The target was a putative bacteriocin export ABC transporter from Abiotrophia, possibly a single domain of it.

Target sequence, whose residues carry no prefix below: MIHLAHIDKKFGRHQVLKDVNLDVPAHSFTVIHGKSGSGKSTLLNILGLLTHYDAGQYQLFGQPAPAPYSSQAMKLRREAISYVFQNFALIDNESIEQNLKLASHYLPKSQASRQAMLAALEAVNLDLPLKTKVYTMSGGEKQRLALARLKLRDSRLILADEPTGSLDAENKTIIIQLLRSFADQGKAVLVVTHDPDFLEVADSRMELN

Starting antibody Fv, with heavy (H:) and light (L:) chains each numbered sequentially: VH: QVQLQESGPGLVKPSETLSLTCTVSGFSDEVYDLHWVRQAPGKGLEWLGVIESDEITYYNTPFTSRLTISVDTSKNQFSLKLSSVTAADTAVYYCARSKNGAFSHWGQGTLVTVSS VL: EIVLTQSPDFQSVTPKEKVTITCRASQSVYIFVHWYQQKPDQSPKLLIKHASFLESGIPSRFSGSGSGTDFTLTINSLEAEDAATYYCQQSFSRPFTFGQGTKLEIK

Structure prediction before any mutation:
């Protein structure tokens, strides 16, 4: 799925990544951990085709990764890569259904059906009506909705940036195990986090800096 | 405090329809699905099915042709109908509410006997 | 359908002893297993959710552990009131299923 060889990244004179090597296969759960400021989010942005790297090689899905902002990169971000952010990236004033419809904007009709939306909510154990307004939901429920969007899109690669931030212990454990289950179902899952609980479910781990 | 109460006839004749109501009372700031679970005398628990608050249902496979679960949201009342009953349907019937898959609230149960 | 198999089916126990009940799933259910206590002529009562999280109001002598296919309920100093039947239940996949039950009696 992902192969990095000797990746470097600088912002001005500040070197953020130096000689980074990484392999992320399908059916895998990879955890990247390290101190704040160690370049975890920069690495995630490179992998998600959101920013350039300065040196090295990046292969994505067995092919050289396209440049960020290319039409090929836009297609991959739209169809094959899903992001899970600490801030959920949800529209609070809209319903669960409206947030799921936005995620399915360019999907086939069978993947955008009400039945498909309900199946995605079941897969993340979110037992709320489709008309529920997002601002009424807890952080744990919002994060599960974000995972339901990801399930609905049927992406091959999942990139998560601190996906359990601000969750209580029970909800954190639920999110970790749901992400583990997505990897077991064939996806490549990569999590950047400082939370050691992710290390217990990881197939591989990498420390930055 | 959320409370669940099952009600309905305790005796049903073979081939007829078993019909039960679950009334939900009390205030809750959490959303739950409503499930039906039964327990034959001296036996374990058997999950029958669920209705979600948007009225979507899922029935356990053996019951898909005989079971109907419905809701009247204006009364906070849920219904179970099981058609074409036999003696094998004799059980204590529970309604239960789940949160994240765990059944945190159960009714007291009602025994339904299927006998001629 | 995911089958849950409990062990033992029955155990006669002395107060103050440690009791261990196991639940094995026919496939991985991750941590999506819950434990219930049922006393005669009563509804089931939730004890443990998601393998290891104690439900509010449940005594701390109850604990749960496990993930994947193998789960354990532990009572770390049996009280007389703990005589009951115990069930595990999985919520990973519908239909939801229960173990066959483990009956604990007091000697």
């Amino acid at each position: 799925m992902i192969h990095l060889a000797h990746i470097d990244k600088k912002f001005g004179r500040h070197q953020v990544l130096k000689d980074v090597n990484l392999d992320v296969p399908a059916h895998s759960f990879t955890v990247i951990h390290g101190k704040s400021g160690s370049g975890k989010s920069t690495l995630l942005n490179i992998l998600g085709l959101l920013t350039h790297y300065d040196a090295g090689q990046y292969q994505l899905f067995g092919q050289p990764a396209p440049a960020p902002y290319s039409s090929q990169a836009m297609k991959l971000r739209r169809e094959a890569i899903s992001y899970v952010f600490q801030n959920f990236a949800l529209i609070d004033n809209e319903s669960i259904e409206q947030n799921l419809k936005l995620a399915s904007h360019y999907l086939p009709k069978s993947q955008a059906s009400r039945q498909a939306m309900l199946a995605a909510l079941e897969a993340v154990n979110l037992d709320l009506p489709l008309k529920t307004k997002v601002y009424t939901m807890s952080g744990g429920e919002k994060q599960r909705l974000a995972l339901a969007r990801l399930k609905l899109r049927d992406s091959r690669l999942i990139l998560a940036d601190e996906p359990t931030g601000s969750l209580d212990a029970e909800n954190k454990t639920i999110i970790i195990q749901l992400l583990r289950s997505f990897a077991d179902q064939g996806k490549a899952v990569l999590v950047v986090t400082h939370d050691p609980d992710f290390l217990e479910v990881a197939d591989s781990r990498m420390e930055l800096n | 405090q959320v409370q669940l109460q099952e009600s309905g006839p305790g005796l049903v004749k073979p081939s007829e329809t078993l019909s039960l109501t679950c009334t939900v009372s009390g205030f809750s700031d959490e959303v739950y699905d409503l499930h039906w679970v039964r327990q034959a005398p001296g036996k374990g628990l058997e999950w029958l099915g669920v209705i979600e608050s948007d009225e979507i249902t899922y029935y356990n496979t053996p019951f898909t042709s005989r079971l109907t679960i419905s809701v009247d949201t204006s009364k906070n009342q849920f219904s179970l109908k099981l058609s074409s009953v036999t003696a094998a349907d004799t059980a204590v019937y529970y309604c239960a509410r789940s949160k994240n898959g765990a059944f945190s609230h159960w009714g007291q149960g009602t025994l339904v006997t299927v006998s001629s | 359908e995911i089958v849950l198999t409990q062990s033992p089916d029955f155990q006669s126990v002395t107060p103050k002893e440690k009791v261990t009940i196991t639940c094995r799933a026919s496939q991985s259910v991750y941590i999506f297993v819950h434990w219930y206590q049922q006393k005669p002529d009563q509804s089931p009562k939730l004890l443990i959710k998601h393998a290891s999280f104690l439900e509010s109001g449940i005594p701390s002598r109850f604990s749960g552990s496990g993930s994947g296919t193998d789960f354990t309920l532990t009572i770390n100093s049996l009280e007389a009131e703990d005589a009951a039947t115990y069930y595990c239940q999985q919520s990973f996949s519908r239909p939801f299923t229960f173990g066959q039950g483990t009956k604990l009696e007091i000697k």

All structures were computed, and every outcome was a prediction drawn from a modeled interface score rather than a measurement.

## Candidate 1

The swaps L:p.Phe32Met/L:p.Phe53Tyr altered two aromatic residues. L:Phe32 in CDR-L1 lay against Ile174, Gln177 and Leu178, and L:Phe53 in CDR-L2 covered Ala169, Glu170 and Thr173. By the score, the candidate was far inferior to the parent sequence, meaning the best design so far. It yielded no reliable pose, and neither swap could be blamed alone.

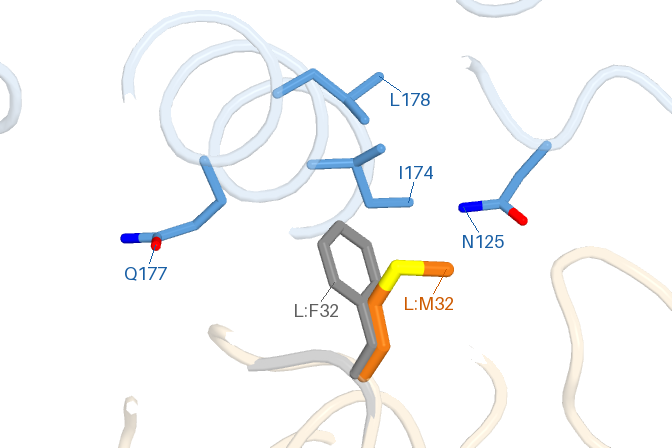
L:p.Phe32Met is overlaid on the parent pose near Asn125, Ile174, Gln177 and Leu178, with the old side chain gray, the new one orange and target residues blue. These views use one predicted model apiece and draw its polar contacts as dashes; only those that persist from model to model count as bonds in the text.

## Candidate 2

L:p.Phe53Lys put a flexible, charged side chain in place of the ring covering Ala169, Glu170 and Thr173. The result was greatly inferior and could not be placed with confidence. This helical surface probably favored a flat nonpolar partner over another positive charge near Glu170.

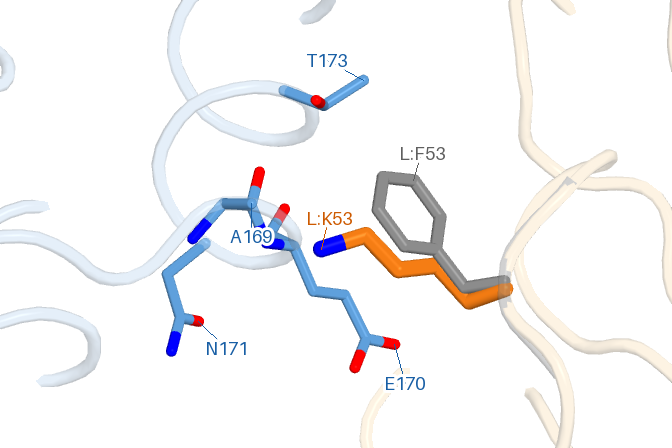
L:p.Phe53Lys is overlaid on the parent pose near Ala169, Glu170 and Thr173.

## Candidate 3

H:p.Ile56Asp/H:p.Phe103Met changed a CDR-H2 residue resting on Leu118 and a CDR-H3 residue without lasting target contact. The pair scored as far inferior, leaving the pose uncertain. A carboxylate would suit leucine poorly, although losing H:Phe103 might also have unsettled its loop.

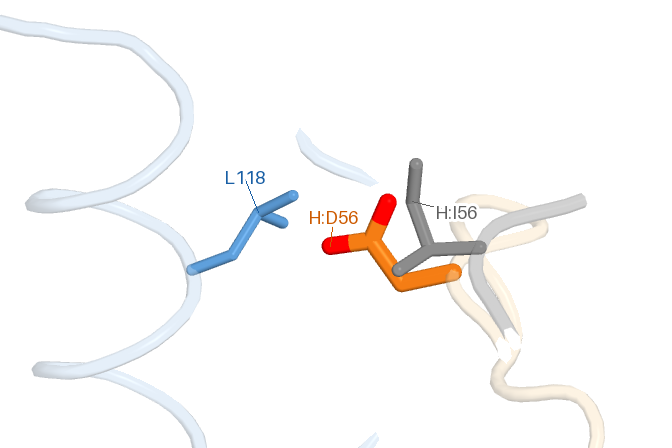
H:p.Ile56Asp is superimposed on the parent pose beside Leu118.

## Candidate 4

In H:p.Ser53Ile/L:p.Ile31Gln, the outgoing CDR-H2 serine had touched Pro129, and the CDR-L1 isoleucine Thr173 and Gln177. This candidate was much inferior by the score. Without a dependable pose, the effects of added bulk and added polarity could not be separated.

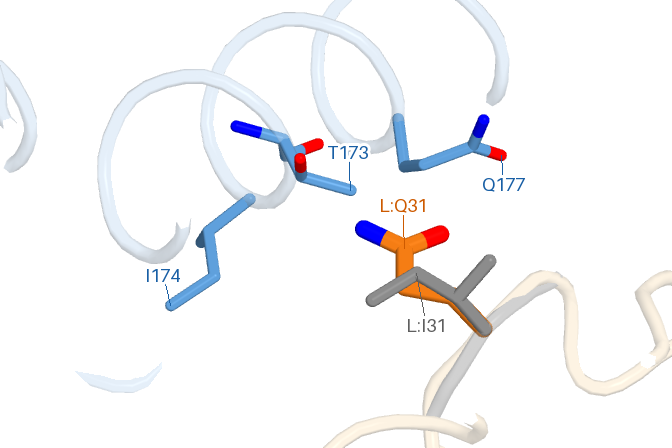
L:p.Ile31Gln is overlaid on the parent pose near Thr173, Ile174 and Gln177.

## Candidate 5

L:p.Phe32Leu exchanged the ring against Ile174, Gln177 and Leu178 for a branched aliphatic group. The score marked it as far inferior, and no trustworthy pose emerged. Hydrophobicity alone seemed insufficient, suggesting that the ring's size or flatness mattered.

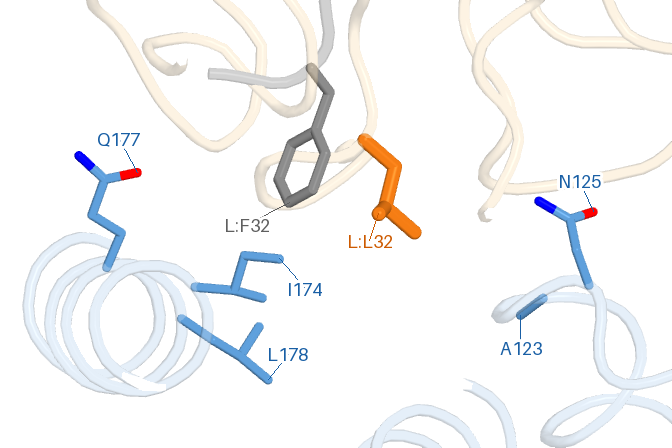
L:p.Phe32Leu appears with Asn125, Ile174, Gln177 and Leu178.

## Candidate 6

H:p.Ser53Val made the residue beside Pro129 nonpolar. It was about level with the parent sequence, which was retained. Valine still met Pro129, and L:Phe32 gained contact with Asn125. The serine hydroxyl apparently contributed little.

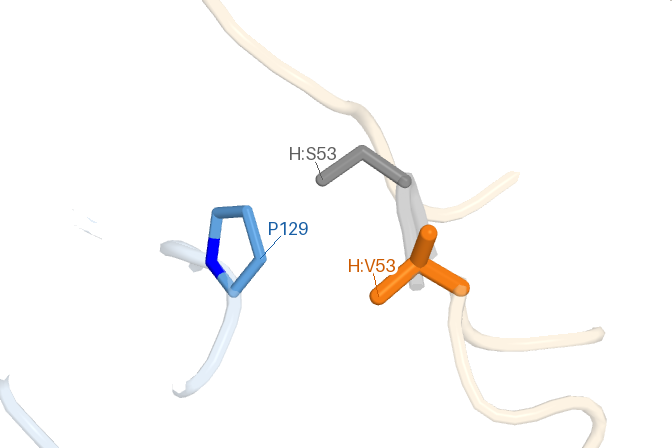
H:p.Ser53Val is shown beside Pro129.

## Candidate 7

H:p.Gly101Tyr/L:p.Phe53Tyr enlarged a CDR-H3 glycine that grazed Asp127 and added a hydroxyl to the ring over Ala169, Glu170 and Thr173. A far inferior score followed, with no reliable placement. Both candidates carrying L:Tyr53 had fared badly, but neither isolated it, and crowding at H:101 was also plausible.

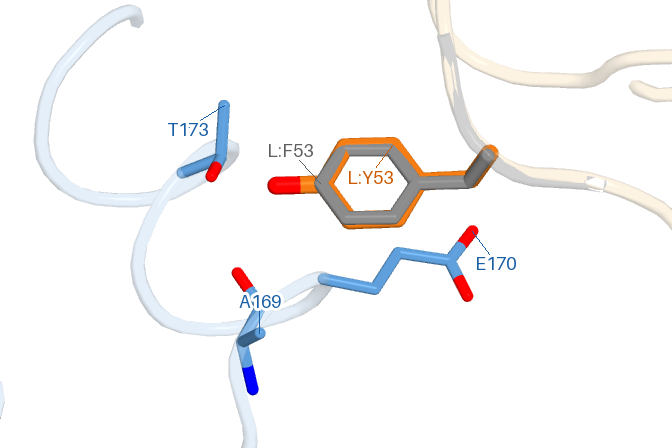
L:p.Phe53Tyr is superimposed on the parent pose near Ala169, Glu170 and Thr173.

## Candidate 8

H:p.Asp33Asn replaced a CDR-H1 carboxylate lying against Asp127 with an amide of similar size. The candidate was far superior by the score and became the parent sequence. Asparagine kept the contact with Asp127, so the gain most likely came from relieving repulsion between two negative charges.

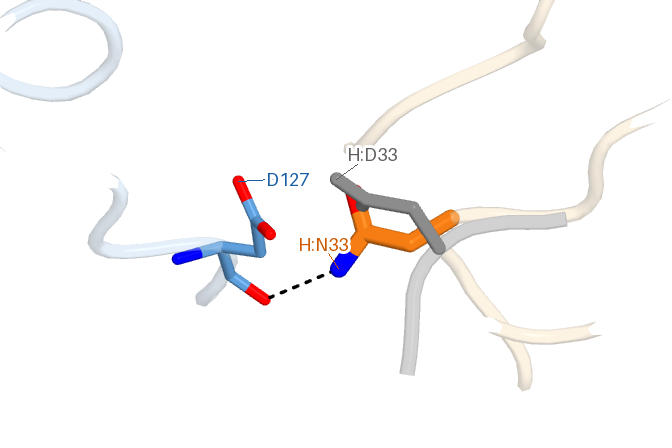
H:p.Asp33Asn is shown beside Asp127.

## Candidate 9

L:p.Tyr30Trp enlarged a CDR-L1 residue that lay along Arg180, Ser181 and Asp184 and hydrogen-bonded to the last. Against the new parent sequence it proved far inferior, and its pose was unresolved. The indole probably could not reproduce the fit of the phenol and its hydroxyl.

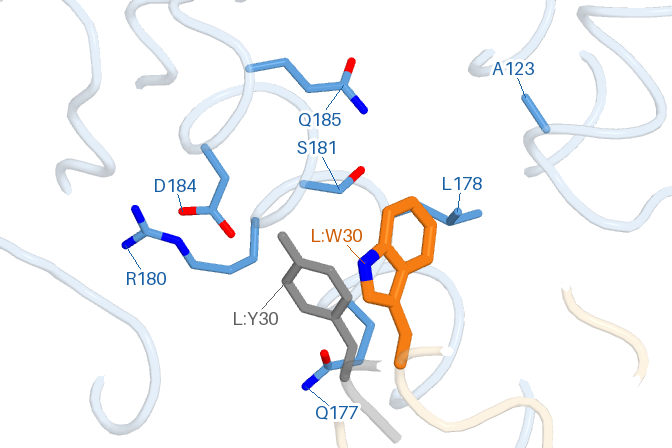
L:p.Tyr30Trp appears with Gln177, Arg180, Ser181 and Asp184.

## Candidate 10

L:p.Tyr30Gly removed the same side chain from Arg180, Ser181 and Asp184. This too was greatly inferior, with no credible pose. Since both larger and smaller replacements fared poorly, tyrosine's combination of shape and hydrogen bonding appeared important.

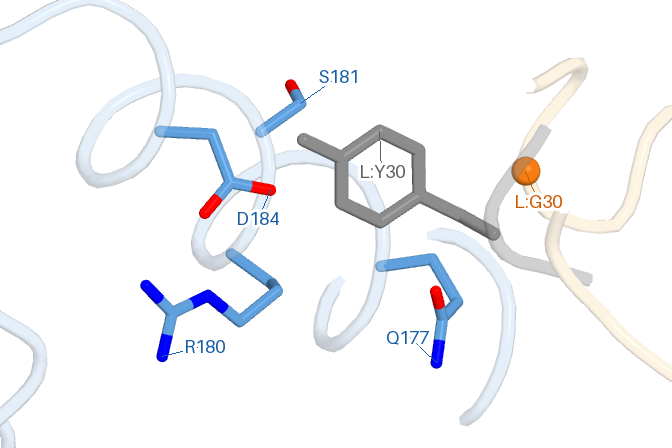
L:p.Tyr30Gly is shown near Gln177, Arg180, Ser181 and Asp184.

## Candidate 11

H:p.Ser98Thr/H:p.Asn100Ser altered CDR-H3, where the serine had brushed Asp127 and the asparagine had hydrogen-bonded to Arg144. The pair was superior by the score and was carried forward. H:Thr98 now hydrogen-bonded to Asp127, as did the backbones of H:Ser100 and H:Gly101, while H:Ser100 preserved the bond to Arg144. Elsewhere, H:Ile56 reached Gln115 and L:Ile31 reached Ile174. Surrounding the Asp127 carboxylate with donors probably helped, though neither swap was tested alone.

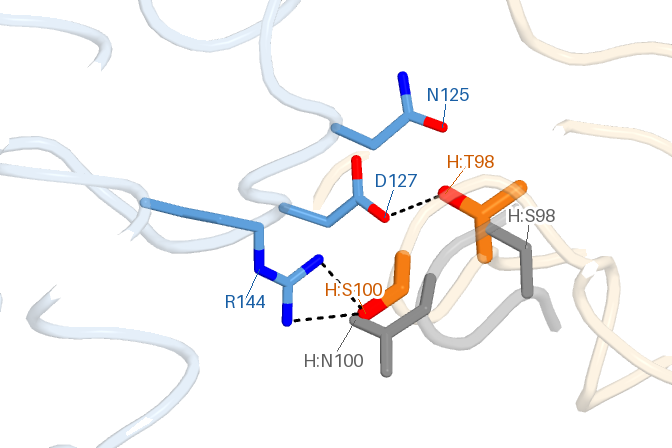
H:p.Ser98Thr/H:p.Asn100Ser appears with Asn125, Asp127 and Arg144.

## Candidate 12

L:p.Lys49Val/L:p.Phe92Gln replaced a framework lysine salt-bridged to Glu170 and a CDR-L3 ring resting on Ser181. The outcome was far inferior to the parent sequence. Valine scarcely reached Glu170, and glutamine held no consistent contact, so either loss could have been responsible.

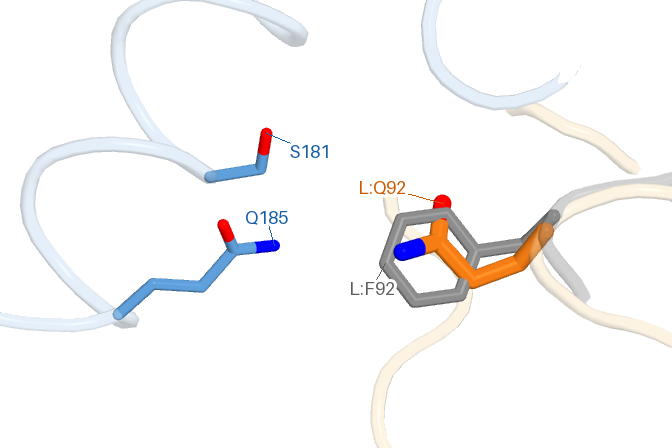
L:p.Phe92Gln is shown near Ser181 and Gln185.

## Candidate 13

H:p.Val31Asn/H:p.Ser53Asp changed a CDR-H1 valine, by then without steady contact, and the serine beside Pro129. The score was essentially unchanged, and the parent sequence stayed. H:Asn31 grazed Pro129, while H:Asp53 lightly met Arg114, Leu130 and Lys131. Gains such as a hydrogen bond from H:Asn33 to Asp127 may have offset losses, including the H:Asp54 salt bridge to Arg114 and the H:Ser100 backbone bond to Asp127.

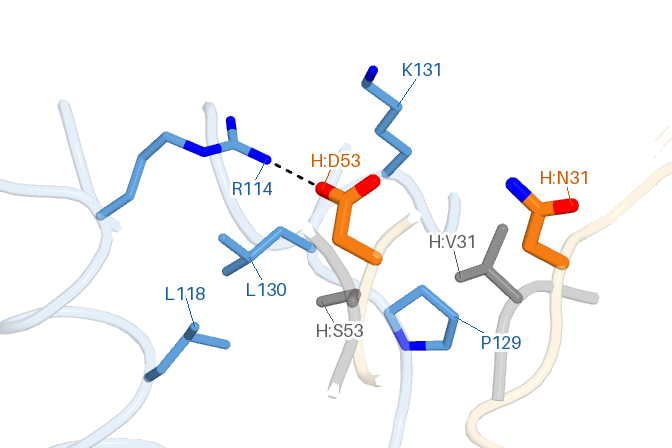
H:p.Val31Asn/H:p.Ser53Asp appears with Arg114, Pro129, Leu130 and Lys131.

## Candidate 14

H:p.Ser100Asn/L:p.Phe53Trp reverted the residue bonded to Asp127 and Arg144 and enlarged the ring over Ala169, Glu170 and Thr173. By the score, the combination was much inferior. H:Asn100 kept both bonds, but L:Trp53 lost Thr173. The salt bridge from L:Lys49 to Glu170 and the packing of L:Tyr30 against Asp184 also disappeared, although H:Lys99 paired with Glu141. This suggested a disturbed light-chain fit without proving tryptophan the cause.

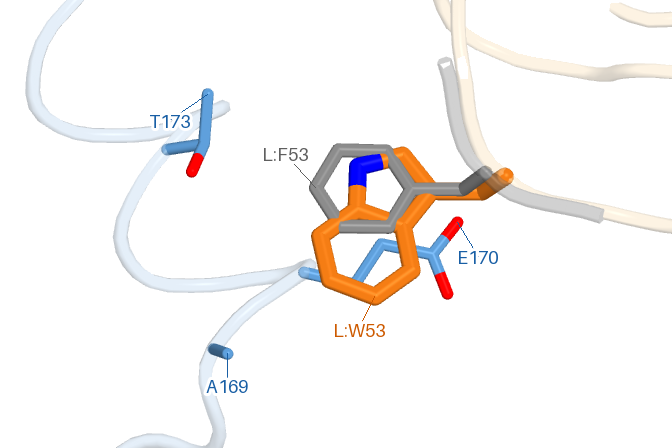
L:p.Phe53Trp is shown near Ala169, Glu170 and Thr173.

## Candidate 15

H:p.Asn33Leu/L:p.Ile31Gln replaced an asparagine that now only skimmed Asp127 and an isoleucine touching Thr173, Ile174 and Gln177. The candidate scored on a par with the parent sequence and was not kept. Leucine lay against Asp127 and Leu128, while glutamine traded the Ile174 contact for a hydrogen bond to Gln177. L:Gln31, also present in candidate 4, was thus tolerated in this setting.

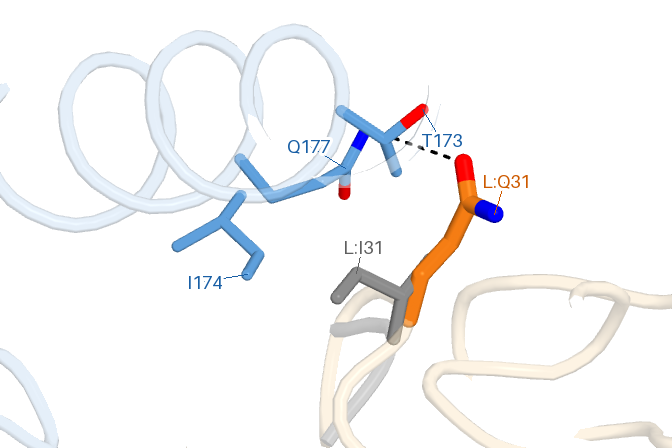
L:p.Ile31Gln appears with Thr173, Ile174 and Gln177.

## Candidate 16

H:p.Asp54Glu/H:p.Thr98Lys lengthened a CDR-H2 acid salt-bridged to Arg114 and replaced the threonine bonded to Asp127. Superior by the score, it became the parent sequence. H:Lys98 formed salt bridges with both Glu122 and Asp127, and new packing joined H:Glu52 to Leu118, L:Phe32 to Asn125 and L:Phe96 to Glu122. H:Glu54 had no lasting contact, and L:Arg94 lost its salt bridge to Glu122. A positive charge between two acids plausibly outweighed these losses, but the swaps were not separated.

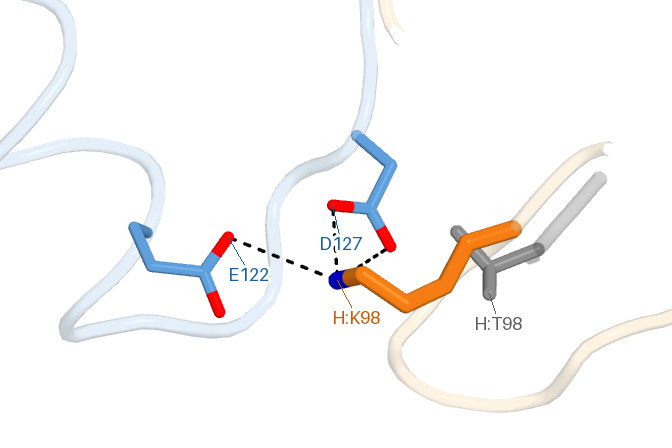
H:p.Thr98Lys is shown with Glu122 and Asp127.

## Candidate 17

L:p.Phe32Arg/L:p.Phe53Ser substituted polar residues for two rings, one against Asn125, Ile174, Gln177 and Leu178, the other over Ala169, Glu170 and Thr173. The result was far inferior. Arginine instead hydrogen-bonded to the backbone of Glu122 and Ala123, and serine hardly reached Glu170. H:Tyr32 gained bonds to the Asp127 and Leu128 backbone, but H:Ser100 lost Arg144 and L:Tyr30 lost Arg180. Removing the aromatic packing probably shifted the wider interface.

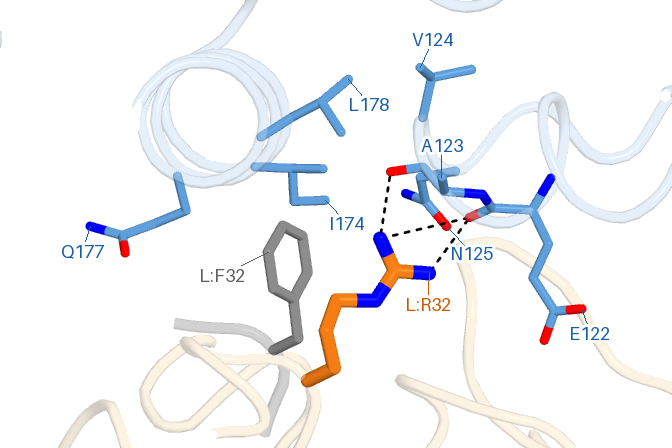
L:p.Phe32Arg appears with Glu122, Ala123, Asn125, Ile174, Gln177 and Leu178.

## The resulting design

Candidate 16 was the best overall, far superior to the start by the score, and its interface was modeled with confidence. It carried H:p.Asp33Asn/H:p.Asp54Glu/H:p.Ser98Lys/H:p.Asn100Ser and an unchanged light chain.

Final sequence: VH: QVQLQESGPGLVKPSETLSLTCTVSGFSDEVYNLHWVRQAPGKGLEWLGVIESEEITYYNTPFTSRLTISVDTSKNQFSLKLSSVTAADTAVYYCARKKSGAFSHWGQGTLVTVSS VL: EIVLTQSPDFQSVTPKEKVTITCRASQSVYIFVHWYQQKPDQSPKLLIKHASFLESGIPSRFSGSGSGTDFTLTINSLEAEDAATYYCQQSFSRPFTFGQGTKLEIK

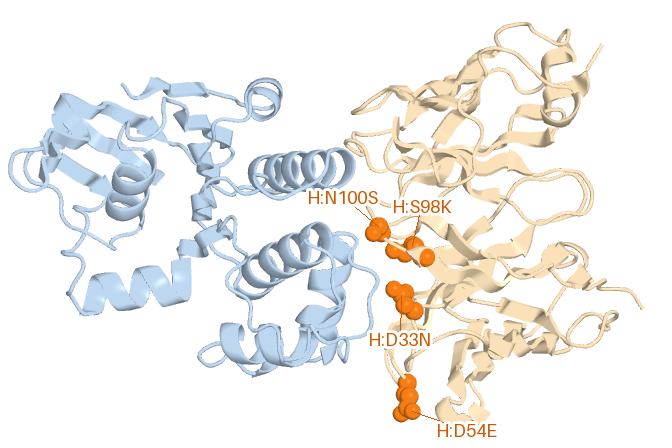
The final complex is shown with the target pale blue, the binder pale orange and side chains differing from the start as orange spheres.

The predictions favored a largely aromatic light-chain surface against the target's helical stretch from Ala169 to Asp184. Single swaps supported tyrosine at L:30 and phenylalanine at L:32 and L:53. L:Lys49 and L:His50 supplied polar partners for Glu170, and L:Phe92 covered Ser181, though their individual contributions were not established.

Around the acidic Glu122 and Asp127, the predictions favored a neutral residue at H:33 and, on evidence from paired swaps, lysine at H:98 and serine at H:100, with the CDR-H3 backbone donating hydrogen bonds. A nonpolar H:56 appeared to suit Leu118, whereas H:31, H:53 and L:31 accepted some variation. For predicted binding, the clearest things to avoid were an acid at H:33 beside Asp127 and the removal or reshaping of the light-chain rings.